Scientist: The target is a bacterial adenylate cyclase, or possibly one domain of it, and the binder is a small designed protein.
Target sequence: MTYIDITKIELSHDRLEKLLEQRLGNLDNKKLVAEIDQRIWDLYGEEWCVLFTDLAGFSKQAKDYGIIHFLQTIKESEKMFSPIIEKYDGFVVKSEGDSLIVIFRSPKKAIKCVVEMQYTSQKYNVDRPDVDQIHLCTGMGWGKILRIPGKTVDVFGEEVNFAAKLGEDTAKSGEILITERLAQNFPEVEQIDIVEFGSINSGKQKVFKAIY
Starting binder sequence: NELRDTAFRLLRVVFGDDFSDEVGSLEDLDRLARNGDLRSLVRSLARRRIGSDDPNENDIIFARYYARRTLESQ

The two are predicted to dock like this:
Amino acid sequence: MTYIDITKIELSHDRLEKLLEQRLGNLDNKKLVAEIDQRIWDLYGEEWCVLFTDLAGFSKQAKDYGIIHFLQTIKESEKMFSPIIEKYDGFVVKSEGDSLIVIFRSPKKAIKCVVEMQYTSQKYNVDRPDVDQIHLCTGMGWGKILRIPGKTVDVFGEEVNFAAKLGEDTAKSGEILITERLAQNFPEVEQIDIVEFGSINSGKQKVFKAIY
Amino acid sequence: NELRDTAFRLLRVVFGDDFSDEVGSLEDLDRLARNGDLRSLVRSLARRRIGSDDPNENDIIFARYYARRTLESQ
Repeated sequence: MTYIDITKIELSHDRLEKLLEQRLGNLDNKKLVAEIDQRIWDLYGEEWCVLFTDLAGFSKQAKDYGIIHFLQTIKESEKMFSPIIEKYDGFVVKSEGDSLIVIFRSPKKAIKCVVEMQYTSQKYNVDRPDVDQIHLCTGMGWGKILRIPGKTVDVFGEEVNFAAKLGEDTAKSGEILITERLAQNFPEVEQIDIVEFGSINSGKQKVFKAIY
Repeated sequence: NELRDTAFRLLRVVFGDDFSDEVGSLEDLDRLARNGDLRSLVRSLARRRIGSDDPNENDIIFARYYARRTLESQ
């Protein structure tokens, strides 16, 4: 480790990987593992709002109408959603087929972004045959996550996993599902409310739904 | 290389038979990384473990980090 490594605001992979190698070599020492984990979270933990999106029925449409239709739908969704994400200062962390991971500094901007995305997709679908429609499913969380810099930025954490489960596995078309932690700190956004909507993780995590 | 060996060992330790039944060797790991199936496998395994005490949240996070790093080395 040099002065350069510890004077930079943005931390390198090298510091993280040294801690992880020490951790891997000491897995039986639970106290040391917990201390290493705390240091990693102190160094790489940042508070973010996270948004997961998915397109309902997309895999079935790809099977039924072929790869060209699949790629056209991805391109249409990108044209529709990219300007909205940029407008609300979202940062696209990952784009994998029909799914997006977007992070925001401001939960208020994130909520506005996702509501506009839902309205835009619904407007797009008017007078289109079902095969051409874009059915947007969304899930959101808020909290401390590990943001790992690199060639591509990546995000990890329990809140990320909950938001992913809501957006990719739970939400139906048009739904905006919200983790318990985001709901507890839900921003004031005009004409947007939340209601309790069930639970995940065997009842351990309440789920909320935005009414927009 | 050392990155792939580390990823293989950690994924086996964290996910146990659920990982080992799919990936029996470093060659299997390399194949899954090259063909893009490794990311979806590890994501699925991590989701089955949400709320687990052993492996705990950090065990899962760091296993996913090494899987990601293996993919980036392709």
Structures and outcomes alike are computed: each result is a predicted change in binding, and nothing here has been measured.

Scientist: The first variant carries Arg64Gln, in the binder's helix 5. How does it compare with the starting design?

Colleague: Predicted affinity is far higher, so Arg64Gln is carried forward as the running best. Binder Arg64 lies against target Phe156 and hydrogen-bonds to target Asn161, and Gln64 keeps both contacts. What changes at the position is mainly charge, so a plausible reading is that a neutral polar side chain suits this spot better than a positive one. The contacts alone don't account for so large a gain.

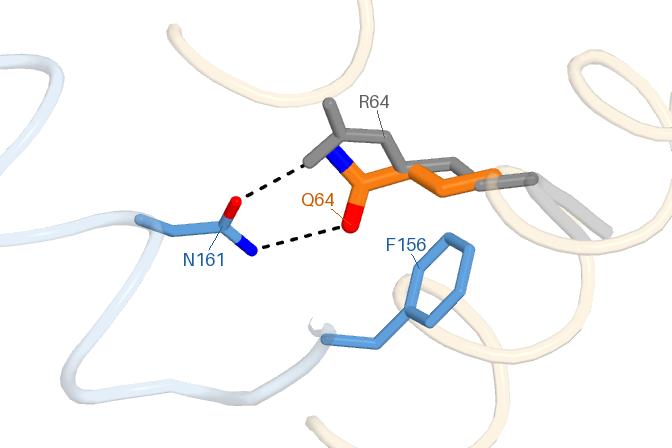
Arg64Gln, with the old side chain in gray, the new one in orange and target residues Phe156 and Asn161 in blue. In every panel, a dashed line is a polar contact in that particular model; only those that persist from model to model count as bonds in the text.

Scientist: Next is Asn56Asp, in the loop just before helix 5. What does a negative charge do there?

Colleague: It ranks worse, and the running best keeps Asn56. Before and after, this binder residue makes only marginal contact with target Arg23. An acid near an arginine might be expected to help, yet no salt bridge appears in the model. Nearby, binder Ile61 trades its contacts with target Trp41 and Leu146 for one with Phe156. None of this clearly explains the drop.

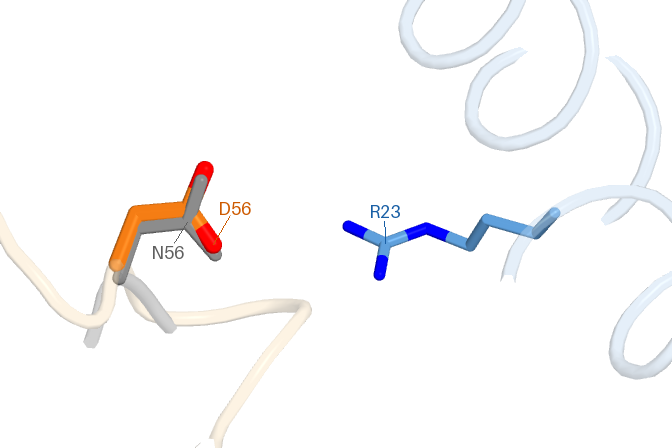
Asn56Asp beside target residue Arg23.

Scientist: Now helix 1 of the binder, with Leu10Tyr.

Colleague: This one ranks better than the running best and replaces it. Leu10 only grazes target Leu24. Tyr10 rests against both Leu20 and Leu24 of the target, and its side chain hydrogen-bonds to the backbone of Leu20. The likely benefit is a larger, aromatic side chain that covers more of this greasy patch while its hydroxyl finds a polar partner.

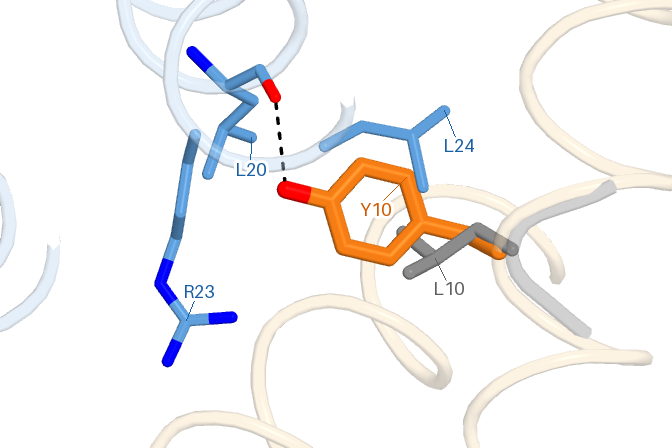
Leu10Tyr with target residues Leu20, Arg23 and Leu24.

Scientist: What about Asn58Asp, near the start of helix 5? The two side chains are almost the same size.

Colleague: Predicted affinity is far lower, so Asn58 stays. In the running best, Asn58 hydrogen-bonds to Asp37 and Trp41 of the target. Asp58 keeps the bond to Trp41 but loses the one to Asp37, and now sits beside it with the same negative charge. Repulsion between the two acids is the probable cause. Salt bridges from binder Arg39 and Arg43 also vanish from the model, which may add to the loss.

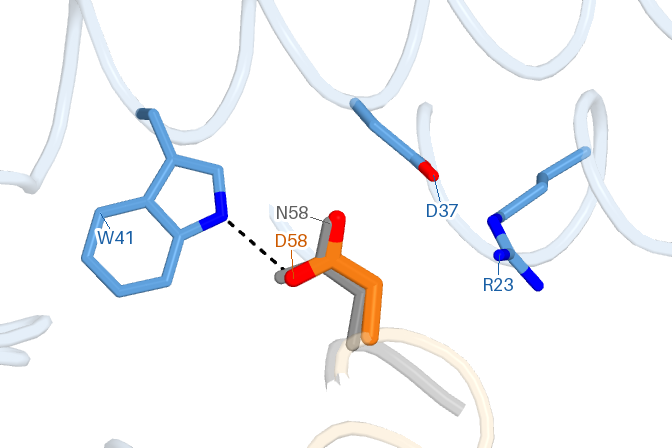
Asn58Asp with target residues Arg23, Asp37 and Trp41.

Scientist: Tyr66Phe, further along helix 5, removes a single hydroxyl. Does that matter?

Colleague: Hardly at all: predicted affinity is about the same, and the running best keeps Tyr66. Both rings lie against target Glu17 and Leu20. The tyrosine's hydroxyl has no hydrogen bond to the target in the model, so it seems to be the ring that counts here.

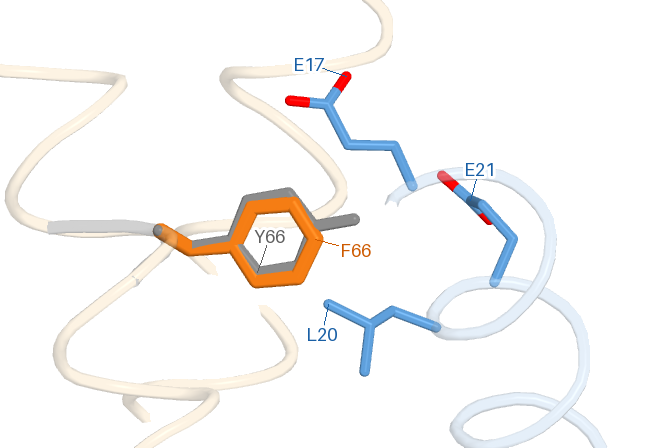
Tyr66Phe with target residues Glu17, Leu20 and Glu21.

Scientist: The following variant combines three substitutions: Glu2Met + Tyr10Phe + Ile50Val. Two are in helix 1 and the third is in a loop.

Colleague: Together they rank far worse, and none is kept. Phe10 still touches target Leu24 but loses Leu20 and the hydrogen bond to its backbone. Val50 no longer reaches target Asn161, Phe162 and Asn201, which Ile50 covers. Met2 removes a negative charge that sits near target Glu21, yet gains no steady contact. The lost contacts at 10 and 50 are both candidates, but this variant can't divide the blame.

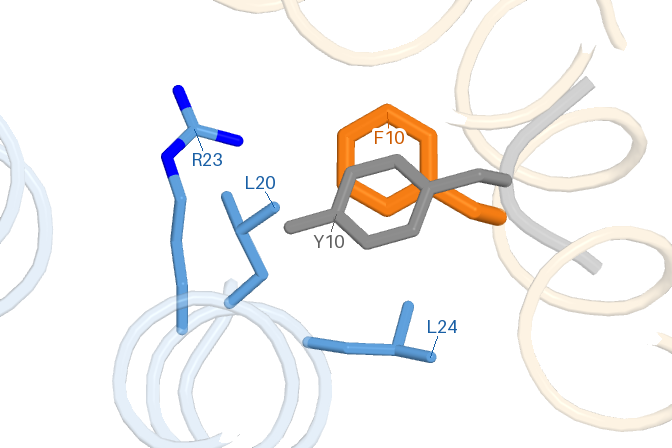
Tyr10Phe, one of the three substitutions, with target residues Leu20, Arg23 and Leu24.

Scientist: Another triple, all in helix 5: Glu57Met + Gln64Thr + Tyr65Asn.

Colleague: Predicted affinity is far lower, and the running best is unchanged. The model doesn't settle on a reliable placement for this variant, so its new contacts can't be read. What is at stake is clearer. Gln64 holds target Phe156 and Asn161, while Tyr65 hydrogen-bonds to target His13 and Glu17 and lies against a broad patch including Leu16, Leu20 and Phe156. Asparagine is too small to fill the space of that ring, which may contribute, but the three effects are not separated.

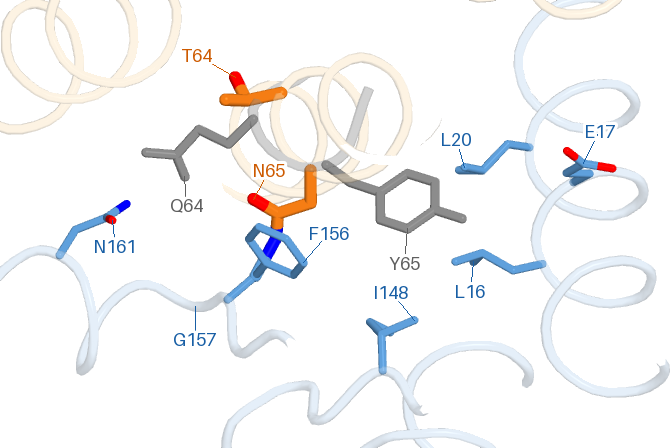
Tyr65Asn and Gln64Thr with target residues Leu16, Glu17, Leu20, Ile148, Phe156, Gly157 and Asn161.

Scientist: Back to position 66 with Tyr66Lys. Target Glu17 is close by, so could a positive charge find a partner?

Colleague: The prediction says otherwise: this variant ranks far worse, and Tyr66 stays. Again the binder has no trustworthy placement, so no new salt bridge can be claimed. Since phenylalanine is tolerated here and lysine is not, the likely problem is the loss of an aromatic ring against target Leu20.

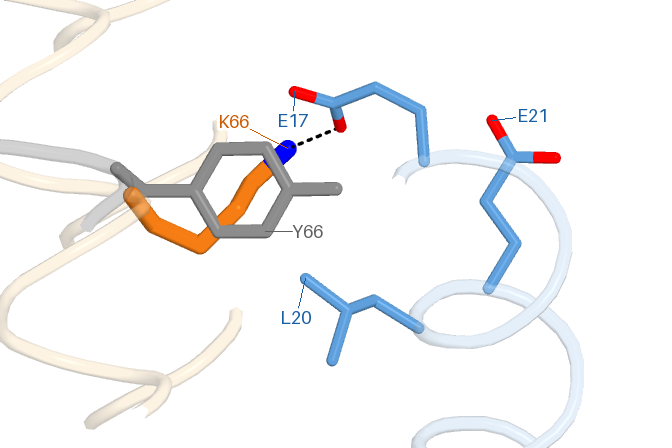
Tyr66Lys with target residues Glu17, Leu20 and Glu21.

Scientist: Then Tyr10Arg + Glu57Arg + Arg68Phe, which changes charge at all three positions.

Colleague: Predicted affinity is far lower, so all three are dropped. Arg10 keeps target Leu24 but loses Leu20 and comes near target Arg23, a like charge. Phe68 still lies against target Asp154 and Phe156 but gives up the salt bridge Arg68 makes with Asp154. Arg57, by contrast, gains a salt bridge with target Glu158, where Glu57 has a like charge. One apparent improvement therefore sits among several losses, and the share of each is unknown.

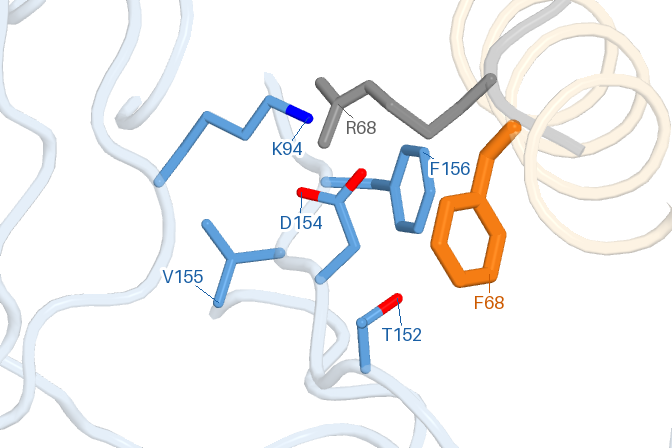
Arg68Phe, one of the three substitutions, with target residues Lys94, Thr152, Asp154, Val155 and Phe156.

Scientist: What happens with Arg47Asn + Phe62Trp + Tyr65Glu, the first in helix 4 and the others in helix 5?

Colleague: The trio ranks far worse and is not carried forward. With no dependable pose, only the old contacts can be discussed. Arg47 forms salt bridges with target Glu168 and Asp169, which a neutral asparagine cannot do. Phe62 sits against target Leu20, Arg23 and Ile40. Tyr65 is next to target Glu17, so Glu65 would probably bring two negative charges together. Any of these could matter, and the variant doesn't say which does.

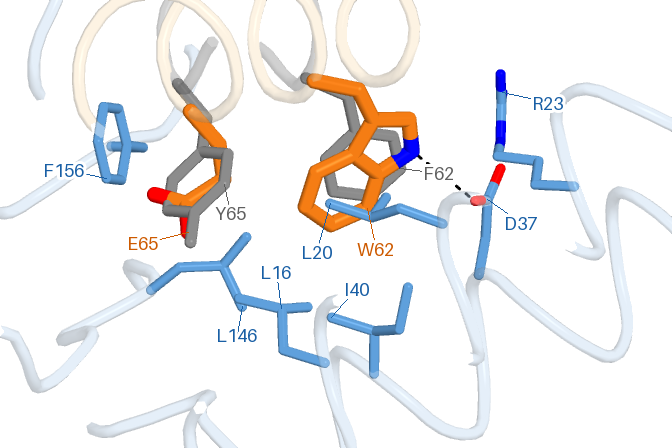
Phe62Trp and Tyr65Glu with target residues Leu16, Leu20, Arg23, Asp37, Ile40, Leu146 and Phe156.

Scientist: Arg69Lys, late in helix 5, keeps the positive charge. Is charge enough?

Colleague: Apparently not, as predicted affinity is far lower and Arg69 remains. Lys69 preserves the salt bridge with target Glu17 but loses contact with target His13. Arginine's larger, flatter head group may be what covers that histidine. Elsewhere, binder Tyr10 loses its hydrogen bond to the Leu20 backbone and binder Arg43 its salt bridge with target Asp169, so the damage isn't purely local.

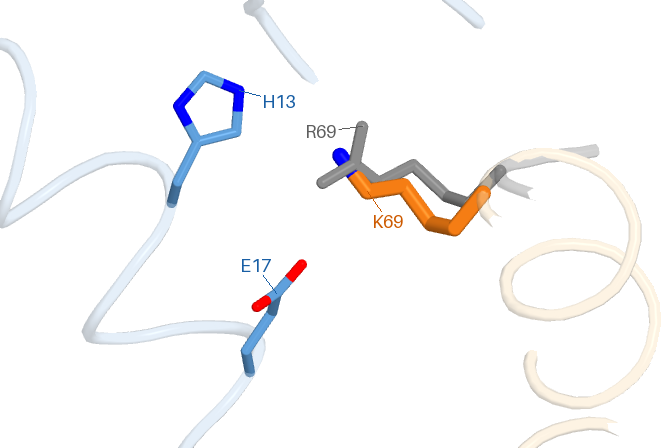
Arg69Lys with target residues His13 and Glu17.

Scientist: Tyr10Gln puts a polar, non-aromatic side chain at position 10, this time on its own.

Colleague: It ranks far worse, and the running best holds on to Tyr10. Gln10 still touches target Leu24, but contact with Leu20 and the hydrogen bond to its backbone are gone. With only this residue changed, the loss can be assigned to position 10: glutamine probably offers too little greasy surface for the two leucines.

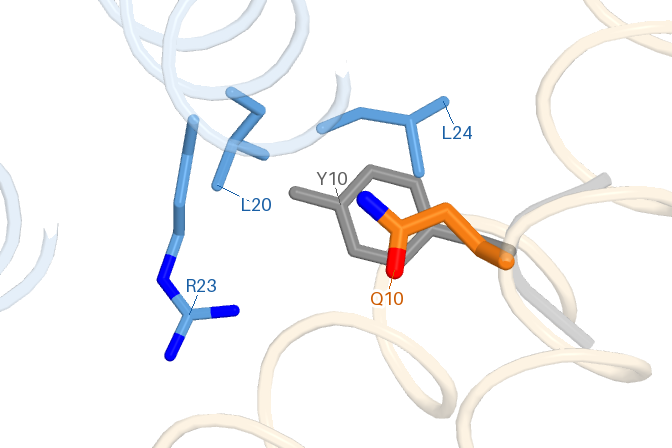
Tyr10Gln with target residues Leu20, Arg23 and Leu24.

Scientist: And Ala33Val, in helix 3?

Colleague: Predicted affinity barely moves, so the running best keeps Ala33. Neither side chain has a steady contact with the target, which fits a neutral result.

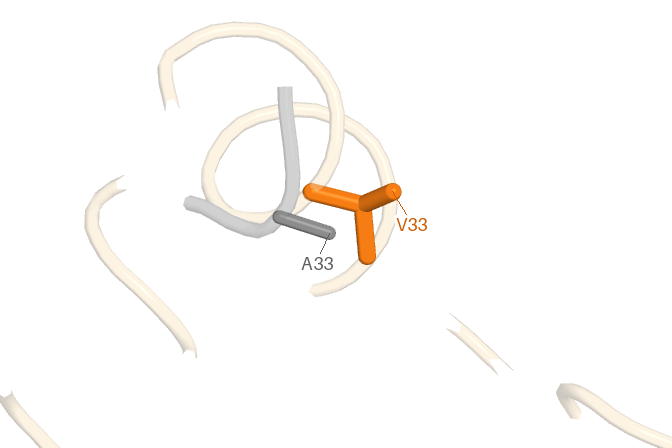
Ala33Val, with no target residue close enough to be drawn.

Scientist: Consider Leu3Ile + Ile50His + Tyr65Val, spread over helix 1, the loop and helix 5.

Colleague: Predicted affinity is far lower, and nothing is kept. Ile3, like Leu3, makes only slight contact with target Glu17. His50 loses the hold Ile50 has on target Asn161, Phe162 and Asn201. Val65 touches target Ile148 and Phe156 but abandons His13, Leu16, Glu17 and Leu20, along with both hydrogen bonds. Positions 50 and 65 look the more costly, though that is an inference from contacts.

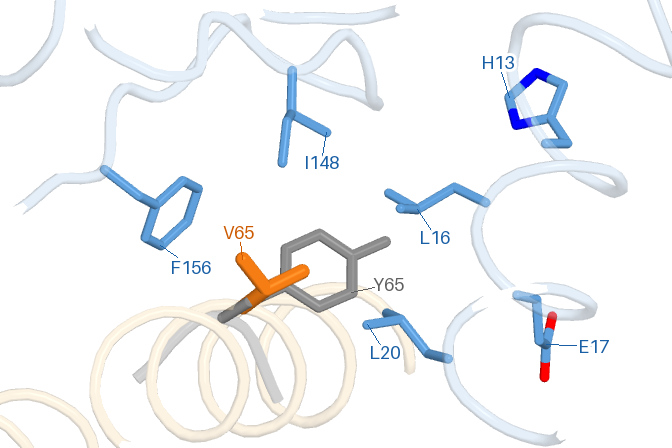
Tyr65Val, one of the three substitutions, with target residues His13, Leu16, Glu17, Leu20, Ile148 and Phe156.

Scientist: Does Tyr65Ile, as a single substitution, settle what position 65 needs?

Colleague: It helps: the variant ranks worse, though not by the widest margins seen so far, and Tyr65 stays. Ile65 meets target Leu20, Ile148 and Phe156 but can't hydrogen-bond to His13 and Glu17. A greasy side chain alone seems insufficient here. The binder also shifts in the model, and Tyr10 swaps Leu20 for target Leu27, so some of the effect may come from that movement.

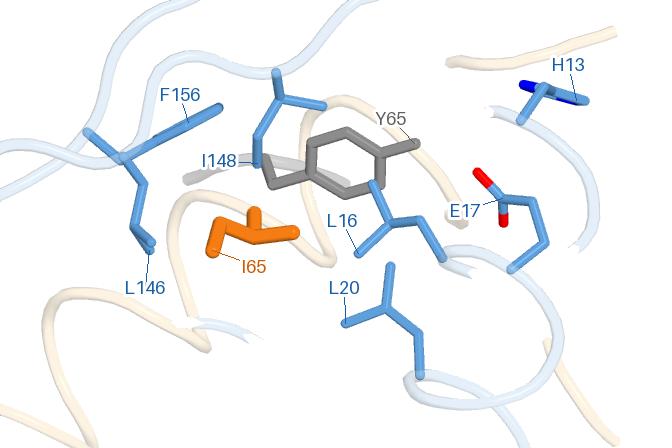
Tyr65Ile with target residues His13, Leu16, Glu17, Leu20, Leu146, Ile148 and Phe156.

Scientist: Now Asp53Glu + Glu57Pro + Ile61Ala, one in a loop and two in helix 5.

Colleague: Predicted affinity is higher, and all three are carried forward together. Pro57 still lies against target Glu158, without the like charge of Glu57, which may be a help. Ala61 is smaller and gives up most of Ile61's contact with target Phe156 and Gly157, while binder Phe62 gains target Leu146. Glu53, like Asp53, has no steady contact. The gain belongs to the set, because no variant tests these substitutions singly.

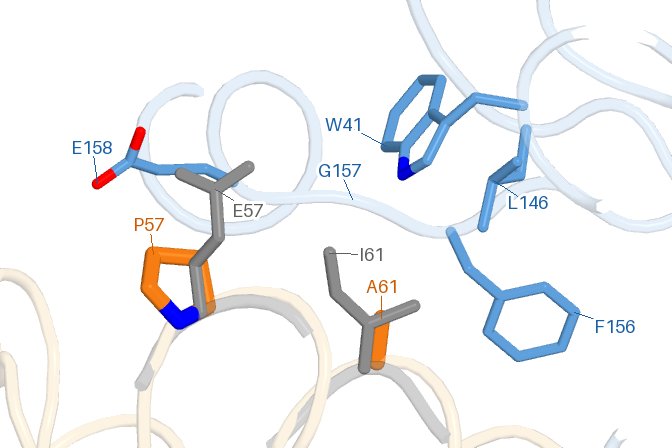
Ile61Ala and Glu57Pro with target residues Trp41, Leu146, Phe156, Gly157 and Glu158.

Scientist: So which design finishes as the overall best?

Colleague: That last one, which combines Arg64Gln, Leu10Tyr, Asp53Glu, Glu57Pro and Ile61Ala. Its predicted affinity is far higher than the starting design's.
Final binder sequence: NELRDTAFRYLRVVFGDDFSDEVGSLEDLDRLARNGDLRSLVRSLARRRIGSEDPNPNDIAFAQYYARRTLESQ

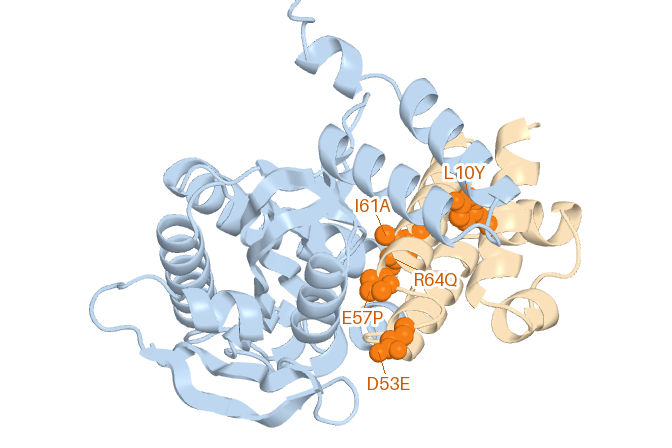
The whole final complex, with the target in pale blue, the binder in pale orange and the side chains that differ from the start as orange spheres.

Scientist: What does this target want from a binder?

Colleague: The predictions favor an aromatic face on helices 1 and 5 against the target's Leu20 and Leu24 region. Tyrosine suits position 10, where leucine ranks worse and glutamine far worse. Position 66 needs a ring, with or without the hydroxyl, and not lysine. Position 65 favors tyrosine, which joins greasy contact to hydrogen bonds with target His13 and Glu17; isoleucine manages only the first.

Scientist: And the polar and charged positions?

Colleague: Asparagine at 58 pairs with target Asp37 and Trp41, and an acid there is best avoided. Position 64 favors neutral glutamine over arginine. At 69, arginine is favored over lysine, even though both reach target Glu17. Arginines 39, 43, 47 and 68 form salt bridges with acids on the target, so keeping them is sensible, but 47 and 68 were changed only in combinations and 39 and 43 not at all.

Scientist: Where should a reader stay cautious?

Colleague: At 50 and 62, isoleucine and phenylalanine make good contacts, but their replacements were tried only alongside others. At 57, losing a negative charge near target Glu158 may help, yet that too is unproven alone. Aspartate at 56 is disfavored for no clear reason. The broad lesson is to match charge and shape together: keep acids away from the target's acids, and don't trade a well-placed ring for a merely polar or charged side chain.